Q: Which surface of the DUF6314 domain-containing protein from Mycosphaerellales does this 67-residue minibinder cover?

Target: MAPPTVAAAIFEGLKGSWRLRRSLNSQLSGFPSGIFEGVAQFRPRTPTAHSAAGELVYSEQGELKTDNGFTLKANRKYVYRYNADEDKISAWFVKEDTKAKDGEEEVDYLFHDLEIDAEGKGIAGRGEHLCVLDMYWAYYEFRLPKLAEVGASERMDVFGVRYKVKGPQKDYTSDTAYERTFSEDVAVL

Starting binder: MEYEEAGVKYKIEELPSDDPDIKILRITLEYGGKTLSFIDIYSPKLPSPDFNSVSVIAESGTEIPVI

Folding the sequences together gives this model.
Amino acid sequence: MAPPTVAAAIFEGLKGSWRLRRSLNSQLSGFPSGIFEGVAQFRPRTPTAHSAAGELVYSEQGELKTDNGFTLKANRKYVYRYNADEDKISAWFVKEDTKAKDGEEEVDYLFHDLEIDAEGKGIAGRGEHLCVLDMYWAYYEFRLPKLAEVGASERMDVFGVRYKVKGPQKDYTSDTAYERTFSEDVAVL
Amino acid sequence: MEYEEAGVKYKIEELPSDDPDIKILRITLEYGGKTLSFIDIYSPKLPSPDFNSVSVIAESGTEIPVI
């Protein structure tokens, strides 16, 4: 049997539940600085596009404690797709009016493709998206398990995502660290 | 528009946009003498990458939706 590609292995490794901690460092008053803590899930479902071999509904929820003392509860959703013919992972927005409909989230349009670079000792992914006047750069760092190592995890158990965002009213960096949870009933927050 | 609940004031201002299908909103929160602002872009065709929904948590524990 052929081994999975790096992208296929990343996509499989994302499935499940994660605890996350996000640092927001903003240079402009149009976006808050602070620490977000929460939980996320990449929930598999039957793909909703002919080109997708796999599809994961990403959801996160948690609390942002801003540097100036606000507590904000926030959530967001995306859909991640794997295209086996192109060996590519992509992130997609969810239609606004379906975001609260668990299991019925409808894909809207492309957020970004992940350009995977596995030539070094780490596995990096990059993406870009222009949202009107705001430019978003995504930087992923994945740590896939090494199957030959004694005592190694069978699944990816950490990864990270950095977003850099620049626009007329926004100039911030978002650094998120994800750690896999092994409890199906993560009662956090 | 301006609203107040549980000691939290919030205001939503529409900023100019050249595209009639795109609204650019500034949301401003005031609480305990402090102010926080953020920009949200509303469009049927261009959902915001930043948030799906946001609530402010007042000192009482009251959750006040603002997006």

A: It covers an exposed strand edge and the neighbouring loops. Binder strand 5 pairs with the target's backbone along T71 to N75, while binder loop residues 46 to 51 lie against a patch including target F31, F93, Y109 and Y136. Nothing here is measured: structures and outcomes alike are computed predictions.

Q: Each round is compared with the reference, the best design so far. First comes L36->R, in strand 4, where leucine rests against target P32, T66 and F70. Is it likely to harm binding?

A: Yes, likely harmful. The variant cannot be placed reliably on the target. A charged side chain probably suits this largely nonpolar patch poorly.

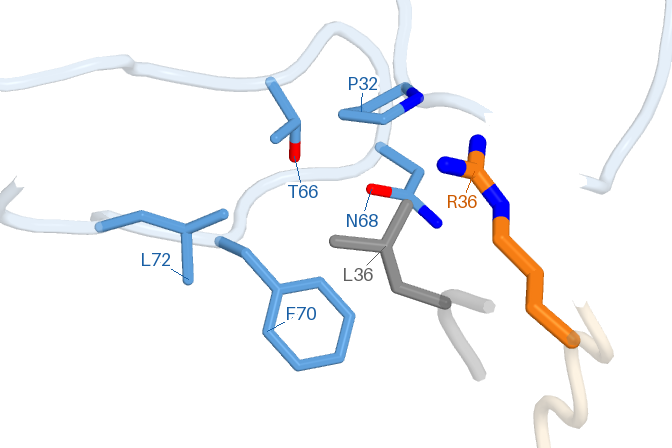
L36->R, overlaid on the earlier pose near target P32, T66 and F70, with the old side chain gray, the new one orange and target residues blue. Each close-up shows one of several predicted models, with close polar atoms joined by dashes; the discussion ignores those that don't recur across predictions.

Q: Next are I39->V and I57->L. In strand 4, I39 contacts target G30, Q169 and K170; in strand 5, I57 contacts target T71 and K73. Does predicted affinity rise or fall?

A: Neither, so the reference stays. Both conservative changes keep their backbone hydrogen bonds, which may explain the tolerance. V39 loses target K170, binder D50 loses its bond to target R76, and binder L15 reaches target Q169.

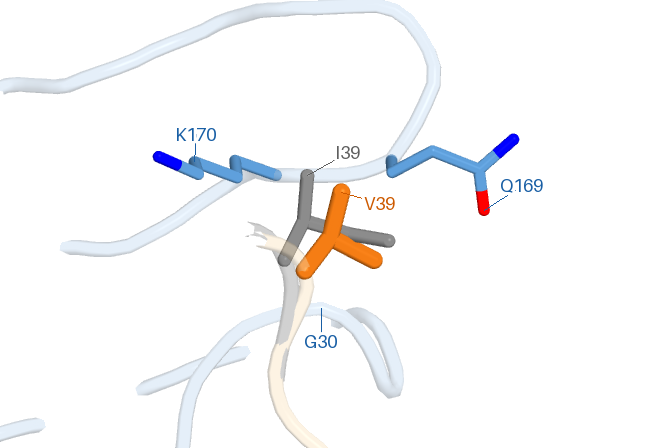
I39->V beside target G30, Q169 and K170.

Q: Y31, in strand 3, leans on target F70. Loop residue D50 contacts target F31, hydrogen-bonds to R76, Y136 and Y172, and forms a salt bridge with K170. Is predicted binding better after Y31->E and D50->Q?

A: Far better, and this becomes the reference. E31 has no lasting contact, and Q50 only grazes the aspartate's partners. The binder repositions: its I27 and I39 replace K34 and L36 against target F70, and its F38 replaces T35 in bonding to target N68. The new seating may account for the gain, but neither change is isolated.

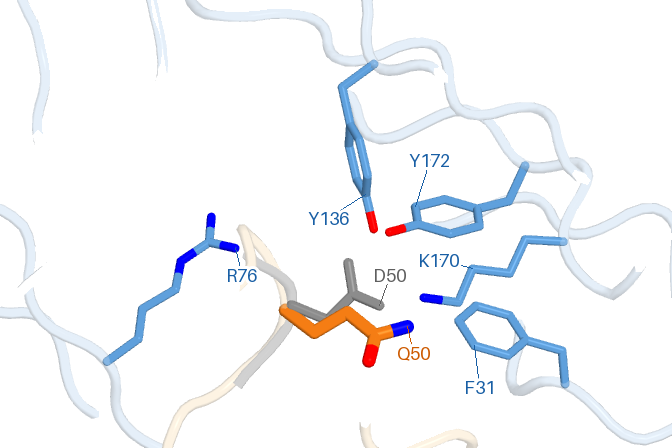
D50->Q among target F31, R76, Y136, K170 and Y172.

Q: Loop residue P47 contacts target F93 and Y109. N52, in strand 5, bonds to the backbone of target N75 and K77 and lies against R76 and K99. True or false: P47->Q with N52->D weakens predicted binding.

A: True, and both are dropped. D52 adds a salt bridge to target K99, but Q47 trades target F93 for C131 and loses the backbone bond to Y109. Binder F51 also leaves target F36. Either change could be responsible.

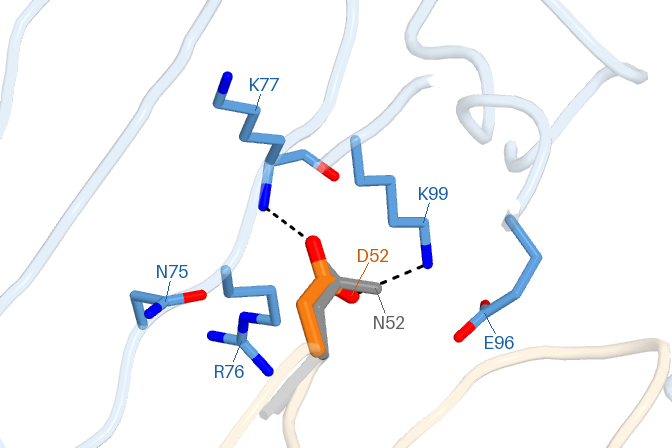
N52->D beside target N75, R76, K77 and K99.

Q: Summarise the predicted effect of L46->Y with N52->D. Loop residue L46 only brushes target Y109 and V132, and N52 sits as before.

A: Essentially unaltered binding, so neither is kept. Y46 settles against target C131 and V132, and D52 again pairs with target K99, while binder P49 loses its bond to target Y78. Gains and losses may cancel.

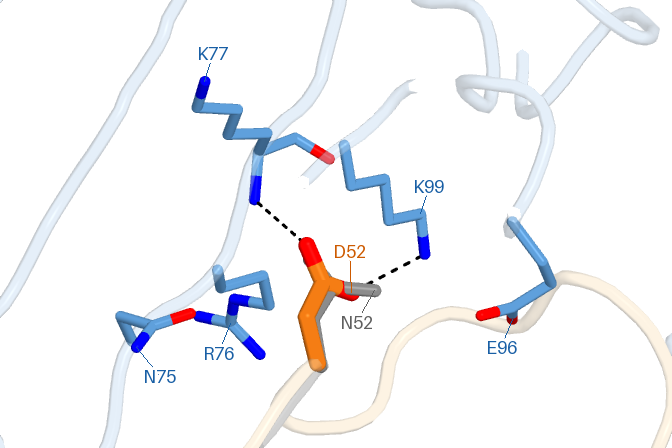
N52->D near target R76, E96 and K99.

Q: Are F51->L and N52->H likely to be harmful? Loop residue F51 contacts target F36 and A74, and N52 bonds to target N75 and K77.

A: Yes, likely very harmful. L51 merely skims target E96, H52 loses the bond to target K77, and binder V54 leaves target L72. The start of the paired strand probably fits less well, though the blame cannot be divided.

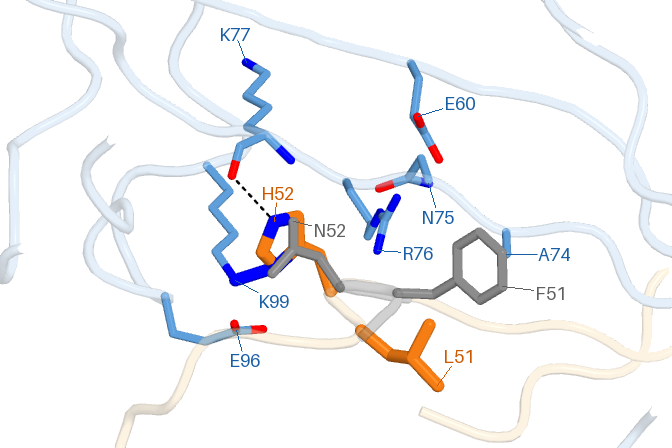
F51->L and N52->H near target A74, N75, K77 and E96.

Q: In strand 5, S55 pairs with target K73, while I57 pairs with target T71 and lies against both. Do S55->T and I57->N gain or lose predicted affinity?

A: They lose a great deal, and no dependable bound arrangement emerges. Asparagine is more polar and less inclined to form strands than isoleucine, which could undermine the pairing, but T55 may also contribute.

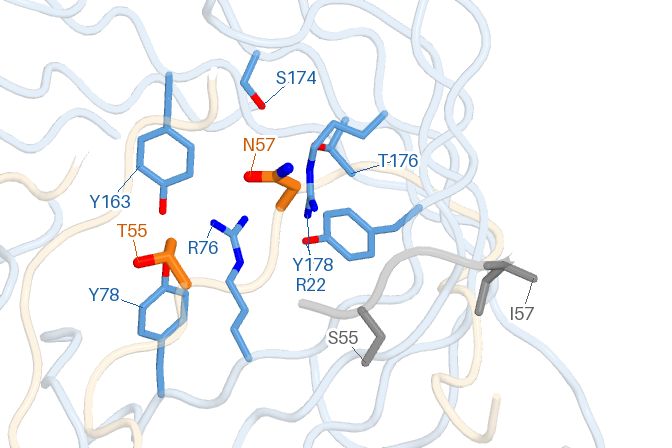
S55->T and I57->N, overlaid on the earlier pose, with target R22, R76, Y78 and Y163.

Q: Is predicted binding better after N52->D alone, replacing the amide beside target R76, K77 and K99?

A: No, it is worse. The old contacts persist and the salt bridge to target K99 forms, so the contacts do not explain the loss. One possibility is that shielding a charge from water costs more than the bridge returns.

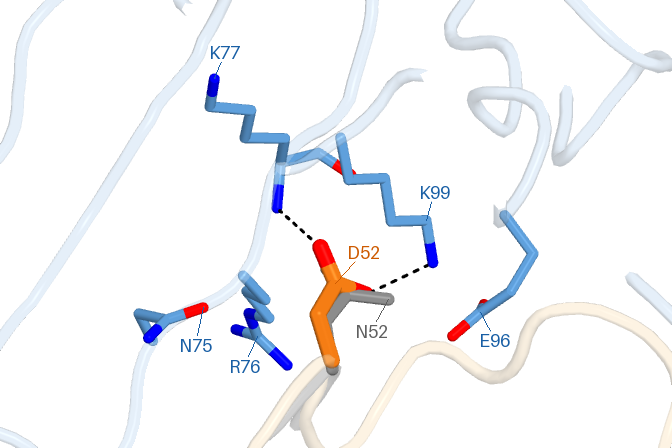
N52->D with target N75, R76, K77 and K99.

Q: P47 contacts target F93 and Y109, and V54, in strand 5, touches target L72. True or false: P47->E with V54->F weakens predicted binding.

A: True, severely, leaving no trustworthy placement. Glutamate might be repelled by target D108, or phenylalanine might crowd the strand pairing; this round cannot distinguish them.

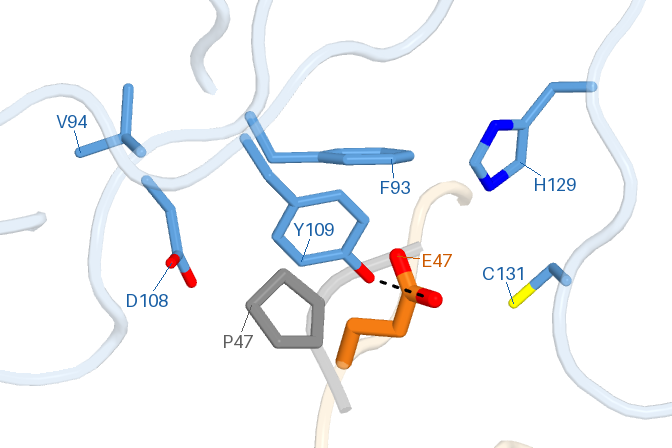
P47->E near target F93, D108 and Y109.

Q: Summarise the predicted effect of P47->Q alone, removing the proline beside target F93 and Y109.

A: Reduced binding. Q47 makes only glancing contact with target V94, E96, D108 and Y109, and binder P49 loses its bond to target Y78. In this loop, glutamine seems to give up proline's rigidity without finding firm partners.

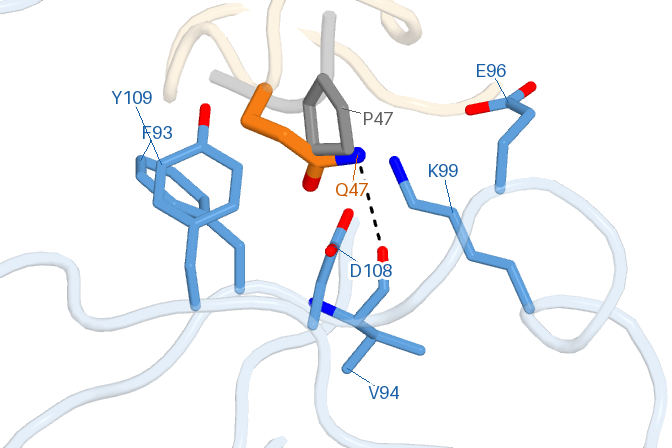
P47->Q among target F93, V94, D108 and Y109.

Q: I22, in strand 3, has no persistent target contact in the reference. Is I22->V likely to be harmful?

A: Yes, likely harmful, although V22 has none either. Binder F51 leaves target F36, while binder Y42 reaches target F31. The contacts give no clear explanation; the shorter side chain may alter the binder's internal packing.

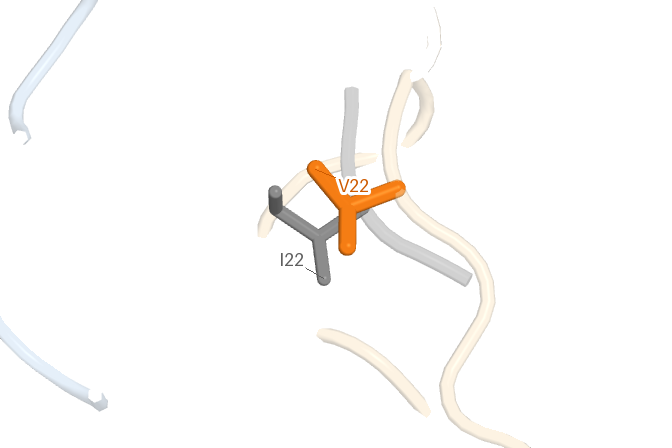
I22->V, with no target residue close enough to draw.

Q: In strand 4, S37 grazes target N68 and F70, and D40 grazes target G30, F31 and P32. Do S37->T and D40->Y raise or lower predicted affinity?

A: Neither, and the reference stands. T37 lightly touches target S29 to P32, while Y40 finds no regular partner. The binder moves, with its E31 replacing I27 and I39 against target F70. That region apparently accommodates more than one arrangement.

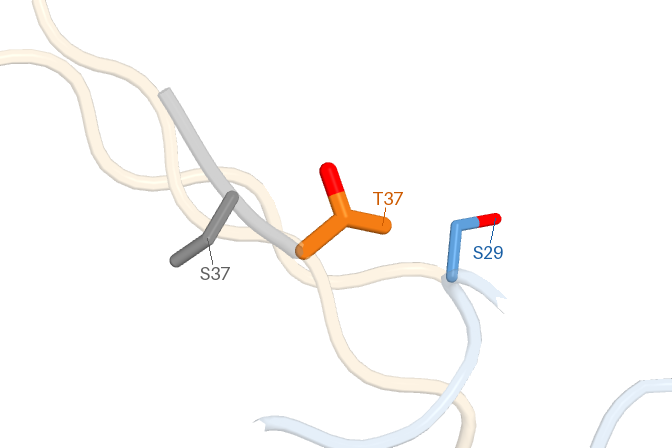
S37->T near target S29, with the old binder overlaid on the new pose.

Q: Is predicted binding better after P47->Q with Q50->D? P47 contacts target F93 and Y109, while Q50 only skims target F31, R76, Y136, K170 and Y172.

A: Better, yes, and this is the new reference. D50 recovers its hydrogen bonds to target R76, Y136 and Y172 and its salt bridge with K170. Q47 now lies against target F93 and Y109 and bonds to V94, K99 and D108.

Since P47->Q alone was unfavorable, aspartate plausibly anchors the loop so that glutamine can reach its partners. Q50->D is not tested alone, so Q47's own contribution remains uncertain.

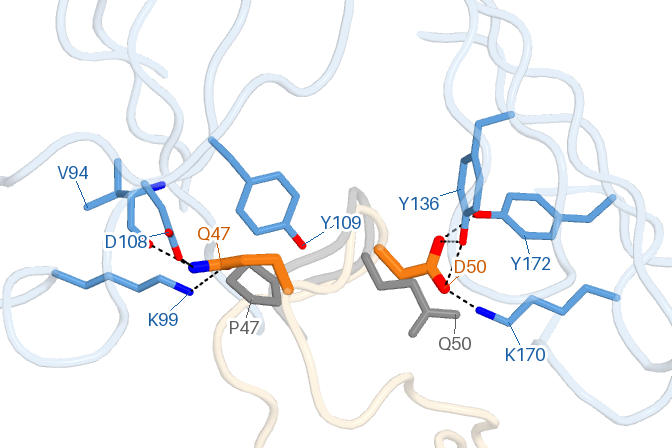
P47->Q and Q50->D with target V94, K99, D108, Y136, K170 and Y172.

Q: I27, in strand 3, touches target F70, and I57 contacts target T71 and K73. True or false: I27->M with I57->L weakens predicted binding.

A: True, greatly, and the variant has no reliable placement. Both changes remove strand-favoring branching near the backbone. I57->L was tolerated in round 2, which casts suspicion on M27, but that was a different background and pose.

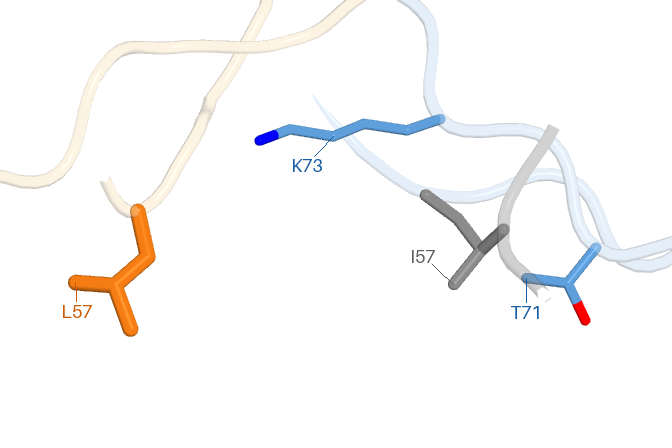
I57->L, overlaid on the earlier pose, beside target T71 and K73.

Q: Summarise the predicted effect of L46->Y alone, where leucine now just brushes target Y109.

A: Enhanced binding, making this the reference. Y46 lies against target E96, D108 and Y109 and hydrogen-bonds to D108, while binder Q47 gains a backbone bond to target E96. Tyrosine probably supplies both reach and a polar tip. In round 5 it lay elsewhere, and D52 may have masked a benefit.

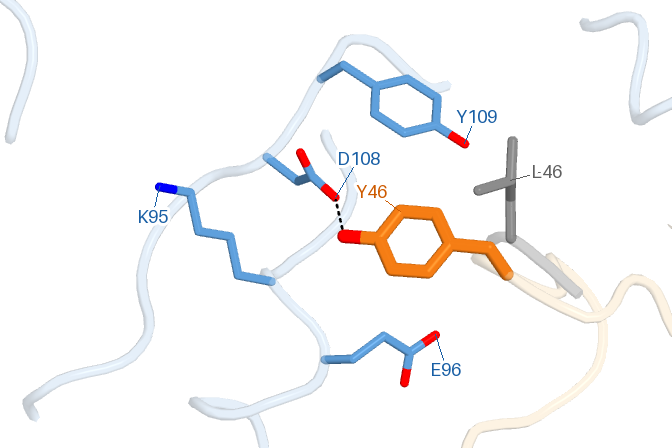
L46->Y beside target E96, D108 and Y109.

Q: In strand 4, I41 grazes target G30 and P32, while Y42 contacts target G30 and Q169 and makes backbone bonds to G30 and K170. Are I41->G and Y42->H likely to be harmful?

A: Yes, likely harmful, so both are dropped. Neither new residue holds a contact, and the binder slides, its I27 leaving target F70. Glycine may loosen the strand, or histidine may substitute poorly for tyrosine.

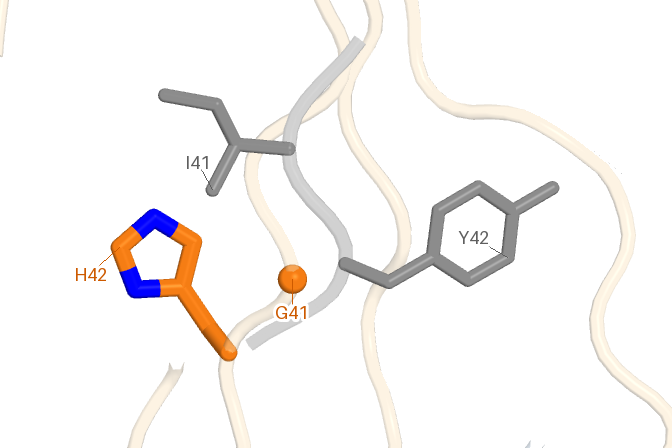
I41->G and Y42->H, with the old binder overlaid on the new pose and no target residue close enough to draw.

Q: Which design is best overall?

A: The one from round 15, carrying Y31->E, L46->Y and P47->Q, with D50 restored. Its interface is confidently modelled, and its predicted binding is far better than the starting design's.

Final binder: MEYEEAGVKYKIEELPSDDPDIKILRITLEEGGKTLSFIDIYSPKYQSPDFNSVSVIAESGTEIPVI

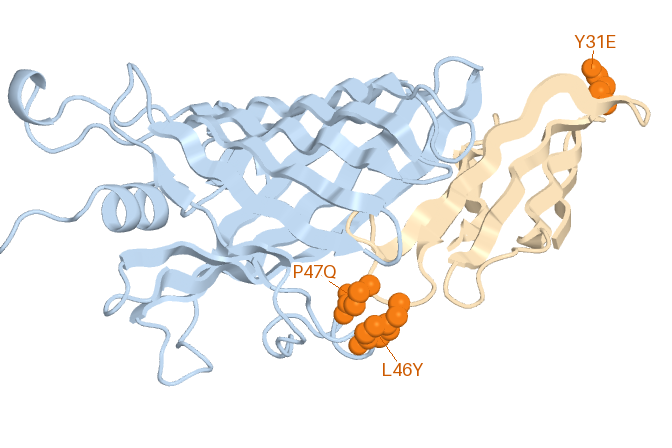
The final complex, with the target pale blue, the binder pale orange and side chains differing from the start as orange spheres.

Q: What does this target want from a binder?

A: The predictions favor a strand, binder residues 52 to 57, paired along target T71 to N75, with asparagine at 52 and branched nonpolar side chains at 54, 56 and 57. Binder I27, L29 and I39 cover target F70, and Y42 holds target G30. Glutamate at 31 accompanies the large gain, although it is never tested alone.

In the loop, they favor tyrosine at 46 reaching target D108, and aspartate at 50 meeting target Y136, K170 and Y172, with glutamine at 47 favored only alongside that aspartate. Binder P49 nestles among target F93, F111, C131 and Y136, and F51 lies against target F31.

They disfavor arginine at 36 in the starting pose, aspartate at 52 despite its salt bridge, and valine at 22. Paired changes that disturb F51, strand 5, I27 or positions 41 and 42 also fare poorly, though the individual culprits remain uncertain.